The target is a bacterial BrnT family toxin.

Target sequence: MVRTHFDWDDGNWPKCGKHGVSPEEIEYALVNEPLIAPDQRHSADEERLIAIGHNAEGRAMFVAITYRRKGNVEVIRPISARYMHAKELKRYAPYSSRT

Starting minibinder sequence: MKEKDYEKIMKNLLKDVEKNEDPNIRPFEVSKMLAKKYKDNSEDIQFFFYQVVQAYAKLNNIELRKLSKDDILKAIKYYLEHPEKYDEIYKILQ

Computed backbone of the complex, before any changes:
């Protein structure tokens, strides 16, 4: 299976898009090689991650996600999403030998 | 200033993961080890670790969430063997 599946229901939509992003933008960002990291704002046992990606127009997006199991497959559950500011992008850029 | 700190941090992490007795340890659990050890400074360290394992996963066509303990160890070793790799890891993930 190479196709990513998403978990959308009344529990996360339209709430996930309250900052003006669409489900299509969110899905695009999640399937086009996002940077992945733990969500520092969330503790406890649940695996919650952030995905930093972009929409089809190249606009940077910050998407909080978790995973759900549906039968034998894991699906991505978006939790919240928004566009990113330039200052925030610099924070998530990998450190390098030059700044 | 932080560049050489990450190399030392990854050397220490390699040892900590090698001695961890959980054969099913995943990147998320490893990131929790970093959070416990480095506390206030752990956010950037956890992010960097995730980029190291994501780059390895992409290079080897493995899903990030399916990386084994051995894959995690190999990912850290690969970073340590290529000290200029920080910029290359970023390019691999783009």
């Amino acid at each position: 299976m190479v196709r990513t599946h998403f978990d959308w229901d009344d529990g996360n939509w339209p709430k996930c898009g309250k900052h003006g992003v669409s489900p299509e933008e969110i899905e695009y960002a999640l399937v086009n090689e996002p940077l992945i990291a733990p969500d520092q704002r969330h503790s406890a046992d649940e695996e919650r991650l952030i995905a930093i990606g972009h929409n089809a127009e190249g606009r940077a997006m910050f998407v909080a996600i978790t995973y759900r199991r549906k039968g034998n497959v894991e699906v991505i559950r978006p939790i919240s999403a928004r566009y990113m500011h330039a200052k925030e992008l610099k924070r998530y850029a990998p450190y390098s030998s030059r700044t | 200033m932080k560049e050489k700190d990450y190399e030392k941090i990854m050397k220490n992490l390699l040892k900590d993961v090698e001695k961890n007795e959980d054969p099913n340890i995943r990147p998320f659990e490893v990131s929790k080890m970093l959070a416990k050890k480095y506390k206030d400074n752990s956010e950037d360290i956890q992010f960097f670790f995730y980029q190291v394992v994501q780059a390895y996963a992409k290079l080897n066509n493995i899903e990030l969430r399916k990386l084994s303990k051995d894959d995690i160890l190999k990912a850290i070793k690969y970073y340590l063997e290529h000290p200029e790799k920080y910029d290359e890891i970023y390019k691999i993930l783009q």

All structures and binding effects here are computed, not measured, and may be mistaken.

## Trial 1: N20D/D87N

For the binder's N20D/D87N variant, the interface with the target is predicted to bind better than that of the starting design. Position 20, in a loop, makes no lasting target contact as either residue. In helix 5, D87 grazes target S96 and S97, while N87 has no consistent partner. These contacts do not explain the gain, and neither replacement can be credited alone. Both are carried into the baseline, the best design so far, on which the next trial builds.

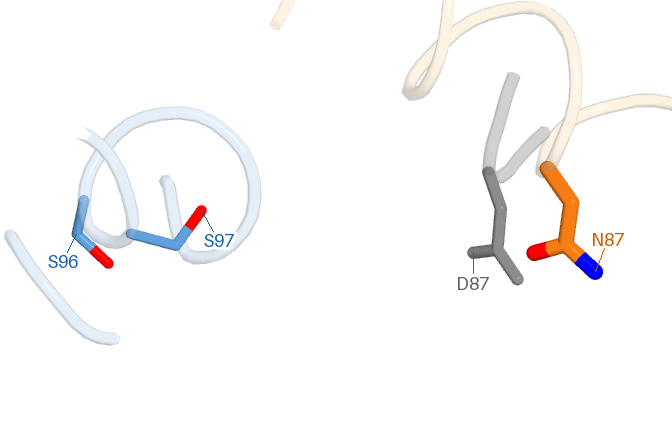
D87N near target S96 and S97, with the old side chain in gray, the new one in orange and target residues in blue. Each close-up shows one of several predicted models, with close polar atoms joined by dashes; the discussion ignores those that don't recur across predictions.

## Trial 2: Q54F

Introduced into the baseline, Q54F produces a large loss in predicted binding. Q54, in binder helix 3, hydrogen-bonds to the backbone of target P34 and I36 and rests against target L35 and I36. Phenylalanine is bulkier and cannot form those bonds, which may be why the variant cannot be placed reliably on the target. Q54 stays.

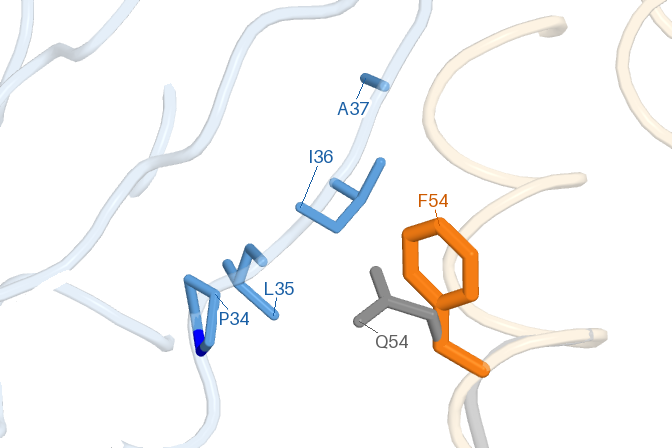
Q54F overlaid on the baseline pose, beside target P34, L35, I36 and A37.

## Trial 3: Y50I/R65N

The modelled complex with the binder bearing Y50I/R65N is likely much looser than with the baseline. Y50, in helix 3, covers a nonpolar patch formed by target I36, A37, P38 and L49. R65, in a binder loop, forms salt bridges with target E47 and E74 and lies against target Y67. The variant has no dependable binding position. Both new side chains are shorter, and asparagine lacks the positive charge, so either replacement or both could be responsible. Neither is kept.

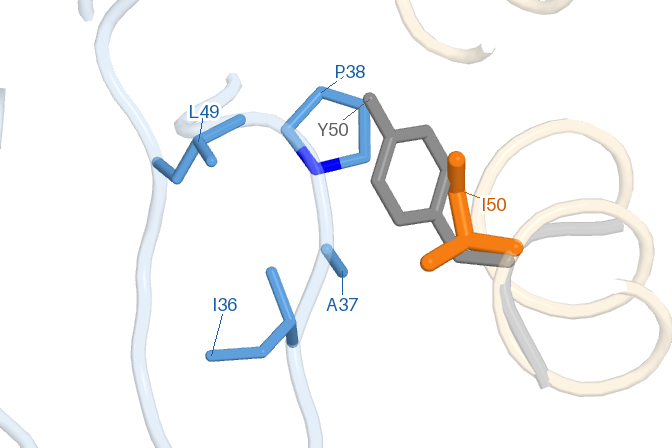
Y50I overlaid on the baseline pose, with target I36, A37, P38 and L49.

## Trial 4: F28R

Compared with the baseline, the F28R variant is predicted to bind far worse. F28, in helix 2, sits against target E47 and L49. Arginine still touches E47 but leaves L49, and hydrogen-bonds to the backbone of target S43 and A44. The binder shifts, separating its Y90 from target P94 and bringing its E63 near target E74, another negative charge. The new hydrogen bonds apparently cannot make up for the lost nonpolar contact and the altered fit. F28 is retained.

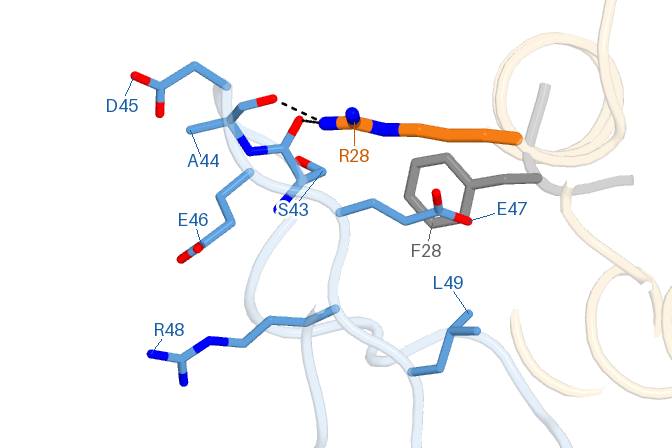
F28R beside the target stretch from S43 to L49.

## Trial 5: R65I

For the R65I variant, the interface is expected to bind far worse. Short, uncharged isoleucine cannot replace the salt bridges to target E47 and E74, and no trustworthy arrangement of the complex emerges. This trial isolates binder position 65 and suggests that its charge, its reach toward target Y67, or both are important. The baseline is unchanged.

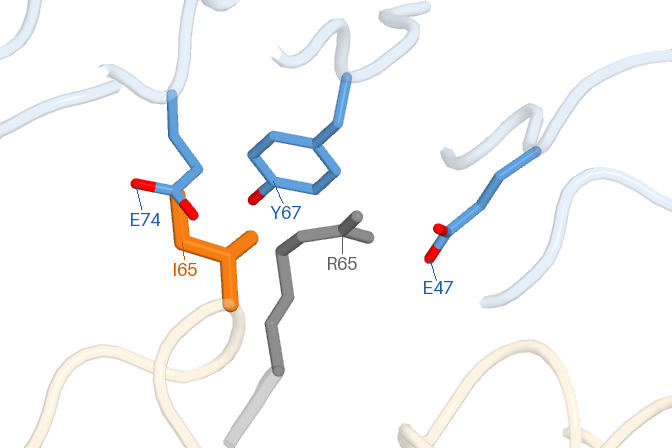
R65I with target E47, Y67 and E74.

## Trial 6: Q54L

Placed in the baseline, Q54L causes a steep drop in computed binding. Leucine is close to glutamine in size, yet the binder's position on the target becomes uncertain, as it does with phenylalanine. Bulk alone is therefore an unlikely explanation. What both replacements lack is the amide that bonds to the backbone of target P34 and I36. Q54 is kept.

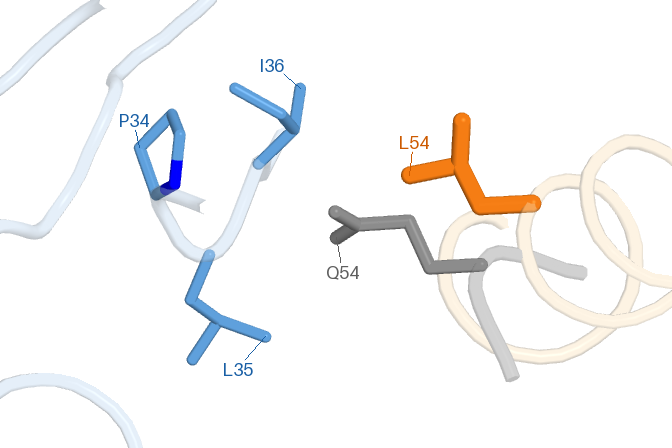
Q54L with target P34, L35 and I36.

## Trial 7: Y50E

The complex with the binder bearing Y50E is predicted to be much looser than with the baseline. The ring that covers target I36, A37, P38 and L49 gives way to a carboxylate, and modelling finds no convincing fit. Stripping water from a charge to bury it against nonpolar groups is costly, which probably compounds the loss of the ring. Y50 stays.

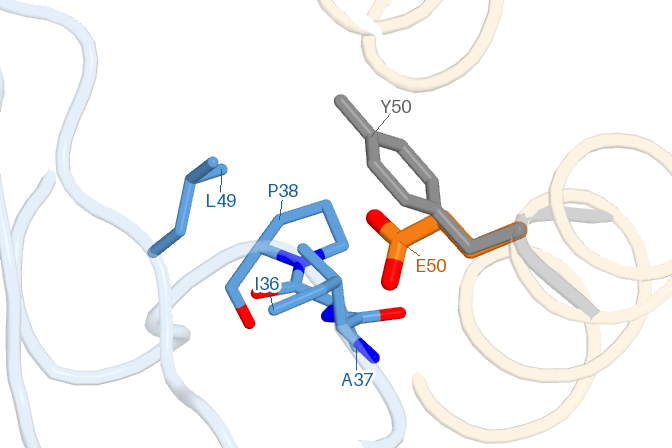
Y50E superimposed on the baseline pose, near target I36, A37, P38 and L49.

## Trial 8: E63P

Set against the baseline, the E63P variant is judged better in predicted binding. Neither residue at this loop position holds a stable target contact, but the binder repositions. Its R26 gains a salt bridge with target E47, and its I92 meets target Y92. In exchange, binder E43 loses its salt bridge with target R91, and binder Y90 and L93 leave target P94 and L35, respectively.

Proline restricts the backbone and may steady the loop carrying binder L64 and R65. Removing a negative charge from a loop that faces acidic target residues could also help. E63P joins the baseline.

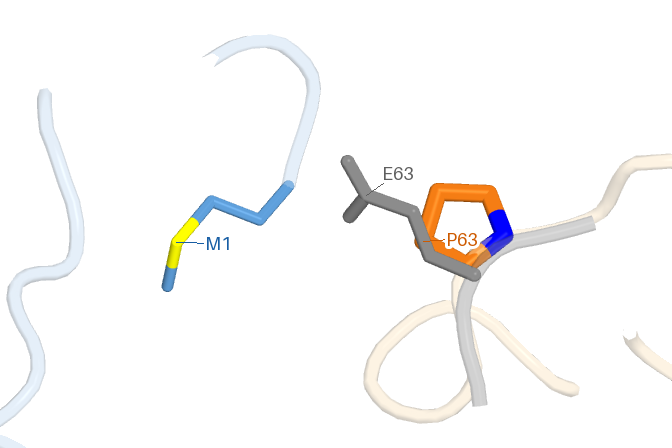
E63P with target M1.

## Trial 9: E88W

For the E88W variant, the interface is computed to bind better. E88, in helix 5, only brushes target P94, whereas tryptophan lies against target L35, Y95 and R98. Binder R65 also settles against target E74. The broad indole ring suits aliphatic, aromatic and arginine neighbors alike, so the gain plausibly comes from covering surface that glutamate leaves unused. E88W is carried forward.

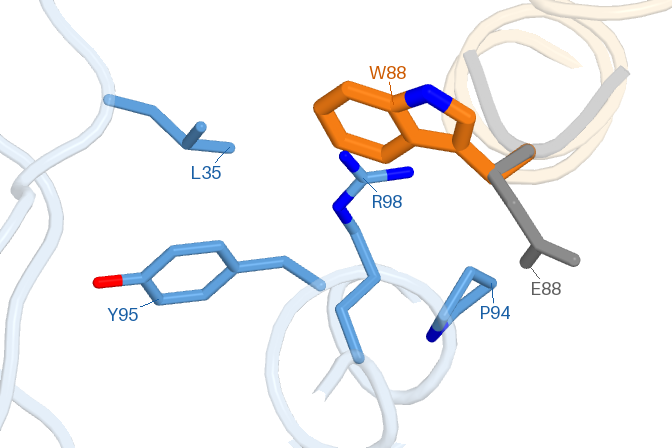
E88W among target L35, P94, Y95 and R98.

## Trial 10: F47W/R65P

Introduced into the baseline, F47W/R65P produces a large predicted loss in binding. F47, in helix 3, fits against target A37 and Y92, where tryptophan may be too large. Proline at binder position 65 removes the charge that pairs with target E47 and E74 and could distort the loop. The variant has no reliable pose, and the two effects cannot be separated. Both replacements are dropped.

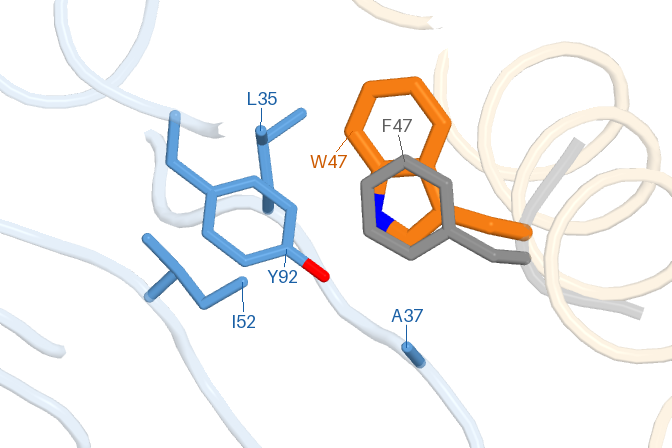
F47W with target L35, A37, I52 and Y92.

## Trial 11: Q51W

The modelled complex with the binder bearing Q51W is likely about as tight as with the baseline. Q51, in helix 3, touches target L35 and hydrogen-bonds to the backbone of target I36. Tryptophan, which has a ring NH, preserves both interactions and also reaches target A37 and Y92.

However, binder F47 trades target Y92 for I50, and binder Q46 and R65 lose their close fit against target P38 and E74, respectively. The gains and losses seem to cancel, so a new contact is best judged together with what it displaces. Q51 remains.

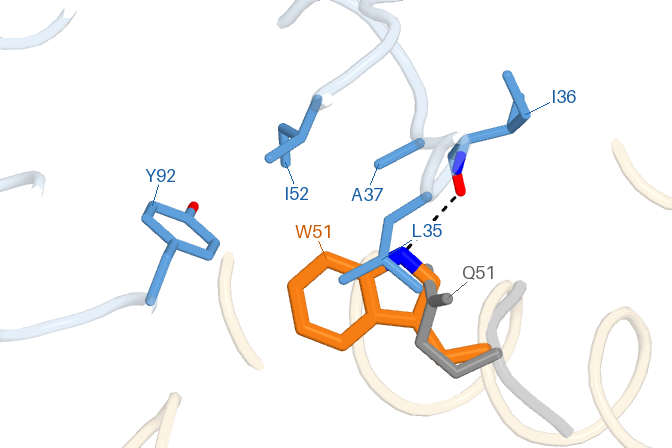
Q51W with target L35, I36, A37, I52 and Y92.

## Trial 12: L93A

Weighed against the baseline, the L93A variant is predicted to bind worse. At this position in helix 5, leucine and alanine both only skim target R91. Binder R65 loses some contact with target E74, but that also happens with Q51W at no net cost. The contacts offer little explanation, though leucine might support the binder's own fold. L93 is kept.

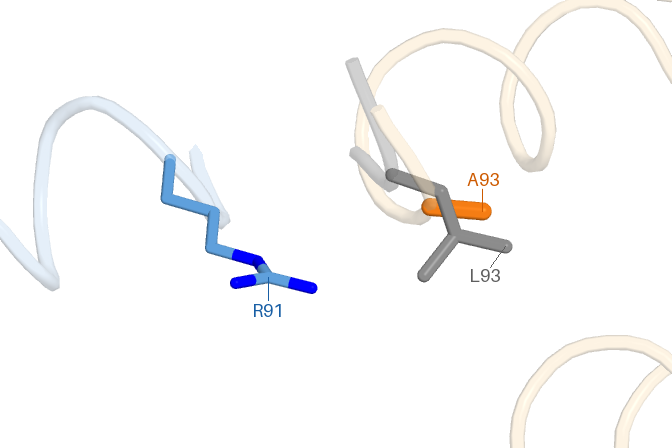
L93A near target R91.

## Trial 13: F47V

For the F47V variant, the interface is predicted to bind far worse. Where phenylalanine presses against target A37 and Y92, valine makes only glancing contact with target A37 and P38. Binder F28 also loses target L49. Valine appears too short to span the space between the target strand carrying A37 and the helix carrying Y92. The replacement is discarded.

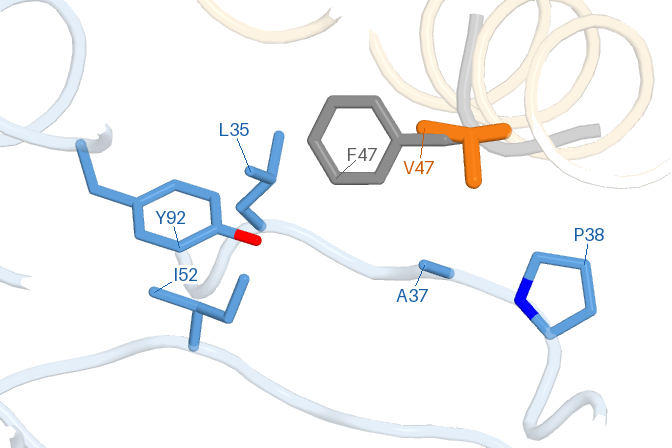
F47V with target L35, A37, P38, I52 and Y92.

## Trial 14: L93Q

Added to the baseline, L93Q produces a loss in expected binding. Glutamine gives up even the faint contact with target R91, and neighboring binder I92 moves from target P94 to Y95. Since a small residue and a polar one both fall short, leucine's nonpolar bulk may help position the end of helix 5. L93 stays.

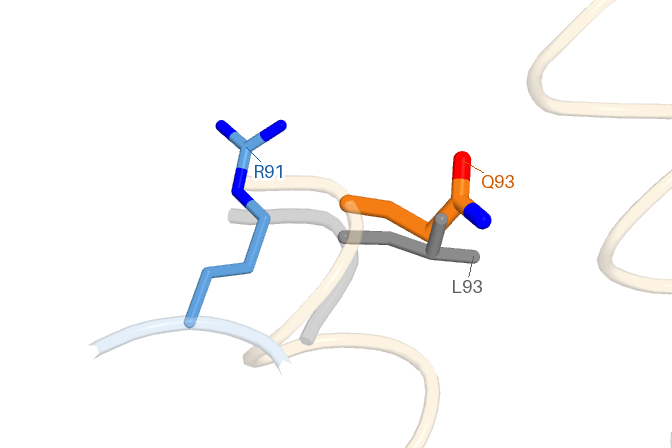
L93Q near target R91.

## Trial 15: F47L

The complex with the binder bearing F47L is computed to be much looser than with the baseline. Leucine keeps the contact with target A37 but misses target Y92, while binder I92 gains contact with target Y95. Valine and leucine both lose Y92, which suggests that being hydrophobic is not enough here and that the ring's reach and flat shape matter. F47 is retained.

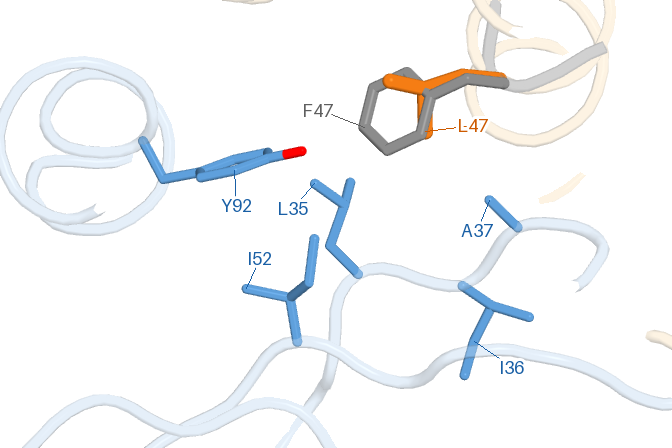
F47L with target L35, I36, A37, I52 and Y92.

## Trial 16: Y50K

Compared with the baseline, the Y50K variant is judged far worse in predicted binding. Without the ring against target I36, A37, P38 and L49, the binder again has no well-defined placement. Lysine and glutamate carry opposite charges and both fare badly, so this patch probably calls for a broad, uncharged side chain. The baseline keeps Y50.

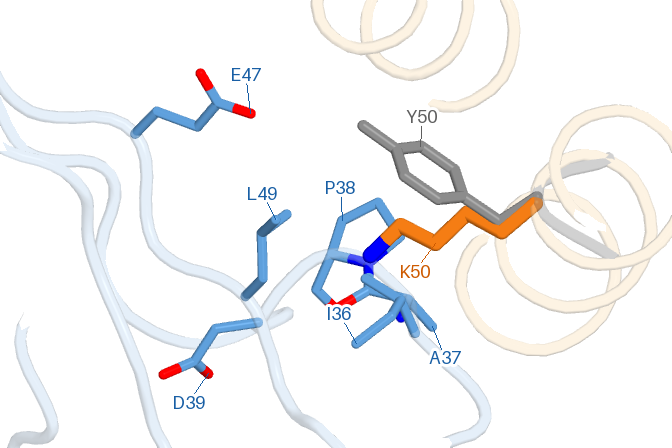
Y50K overlaid on the baseline pose, with target I36 through D39, E47 and L49.

## Trial 17: R65W

For the R65W variant, the interface is expected to bind worse. Tryptophan still lies against target Y67 and E74, and binder P63 picks up target V2, but the salt bridges to target E47 and E74 disappear. The loss is milder than with isoleucine, perhaps because a large ring preserves arginine's surface contact even without its charge. R65 remains.

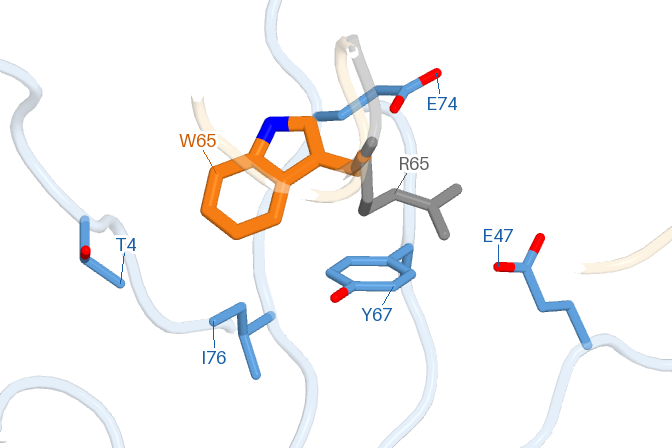
R65W with target T4, E47, Y67, E74 and I76.

## Trial 18: Q46V

Introduced into the baseline, Q46V produces essentially no net change in predicted binding. Q46, in helix 3, touches target P38 and hydrogen-bonds to target Q40, whereas valine contacts both without the bond. Binder F28 gains target P38, while binder F28 and Y50 both lose target L49. Nonpolar contact can apparently stand in for this hydrogen bond, unlike those of binder Q54. With no advantage, the replacement is not adopted.

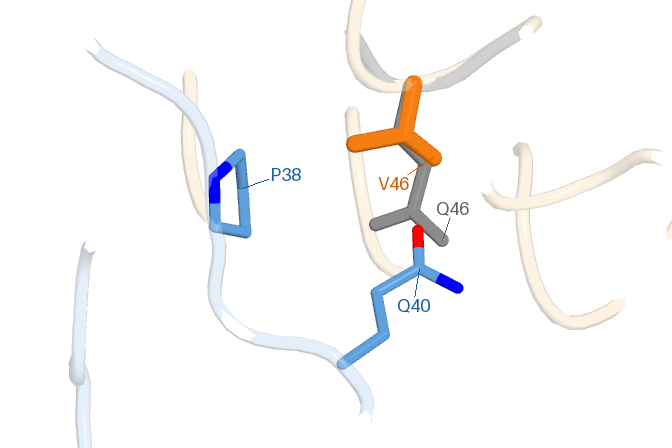
Q46V with target P38 and Q40.

## Trial 19: R65Y

The modelled complex with the binder bearing R65Y is likely looser than with the baseline. Tyrosine maintains contact with target Y67 and E74 but forms no salt bridges, and binder Q46 loses its hydrogen bond to target Q40. As with tryptophan, a ring seems to do only part of arginine's job. R65 is kept.

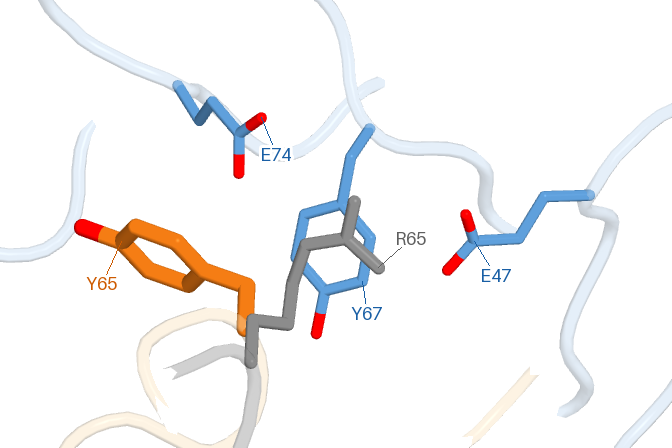
R65Y with target E47, Y67 and E74.

## What the target wants from a binder

The best design overall is N20D/E63P/D87N/E88W, which is predicted to bind far better than the starting design and has a confidently modelled interface.

Final sequence: MKEKDYEKIMKNLLKDVEKDEDPNIRPFEVSKMLAKKYKDNSEDIQFFFYQVVQAYAKLNNIPLRKLSKDDILKAIKYYLEHPEKYNWIYKILQ

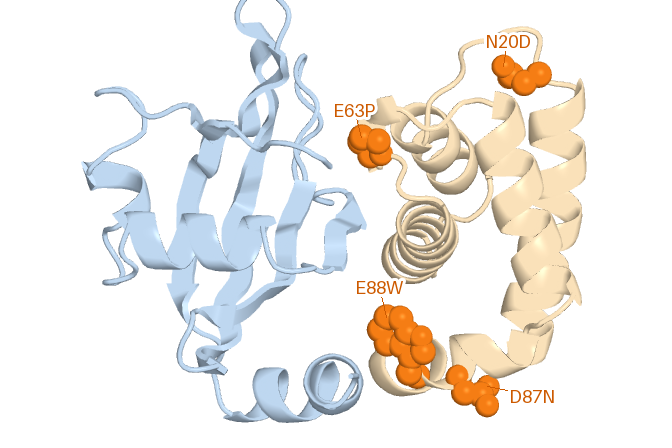
The final complex, with the target in pale blue, the binder in pale orange and the side chains changed by N20D/E63P/D87N/E88W as orange spheres.

The predictions favor preserving binder helix 3 along the target stretch from P34 to P38. They call for phenylalanine at binder position 47 to reach target A37 and Y92, a broad uncharged ring at 50 to cover the nonpolar patch, and glutamine at 54 to bond with the target backbone. Outside this helix, they favor nonpolar F28 against target L49, and arginine at 65, which both touches target Y67 and pairs with target E47 and E74. Binder positions 46 and 51 tolerate valine and tryptophan, respectively, without benefit.

The predicted gains lie around this core: tryptophan at binder position 88 against target L35, Y95 and R98, proline at loop position 63, and the unexplained N20D/D87N pair. In the binder, the predictions argue against charges at 28 or 50, smaller aliphatic residues at 47, nonpolar residues at 54, uncharged residues at 65, and exchanging L93 for a small or polar residue, however little it touches the target.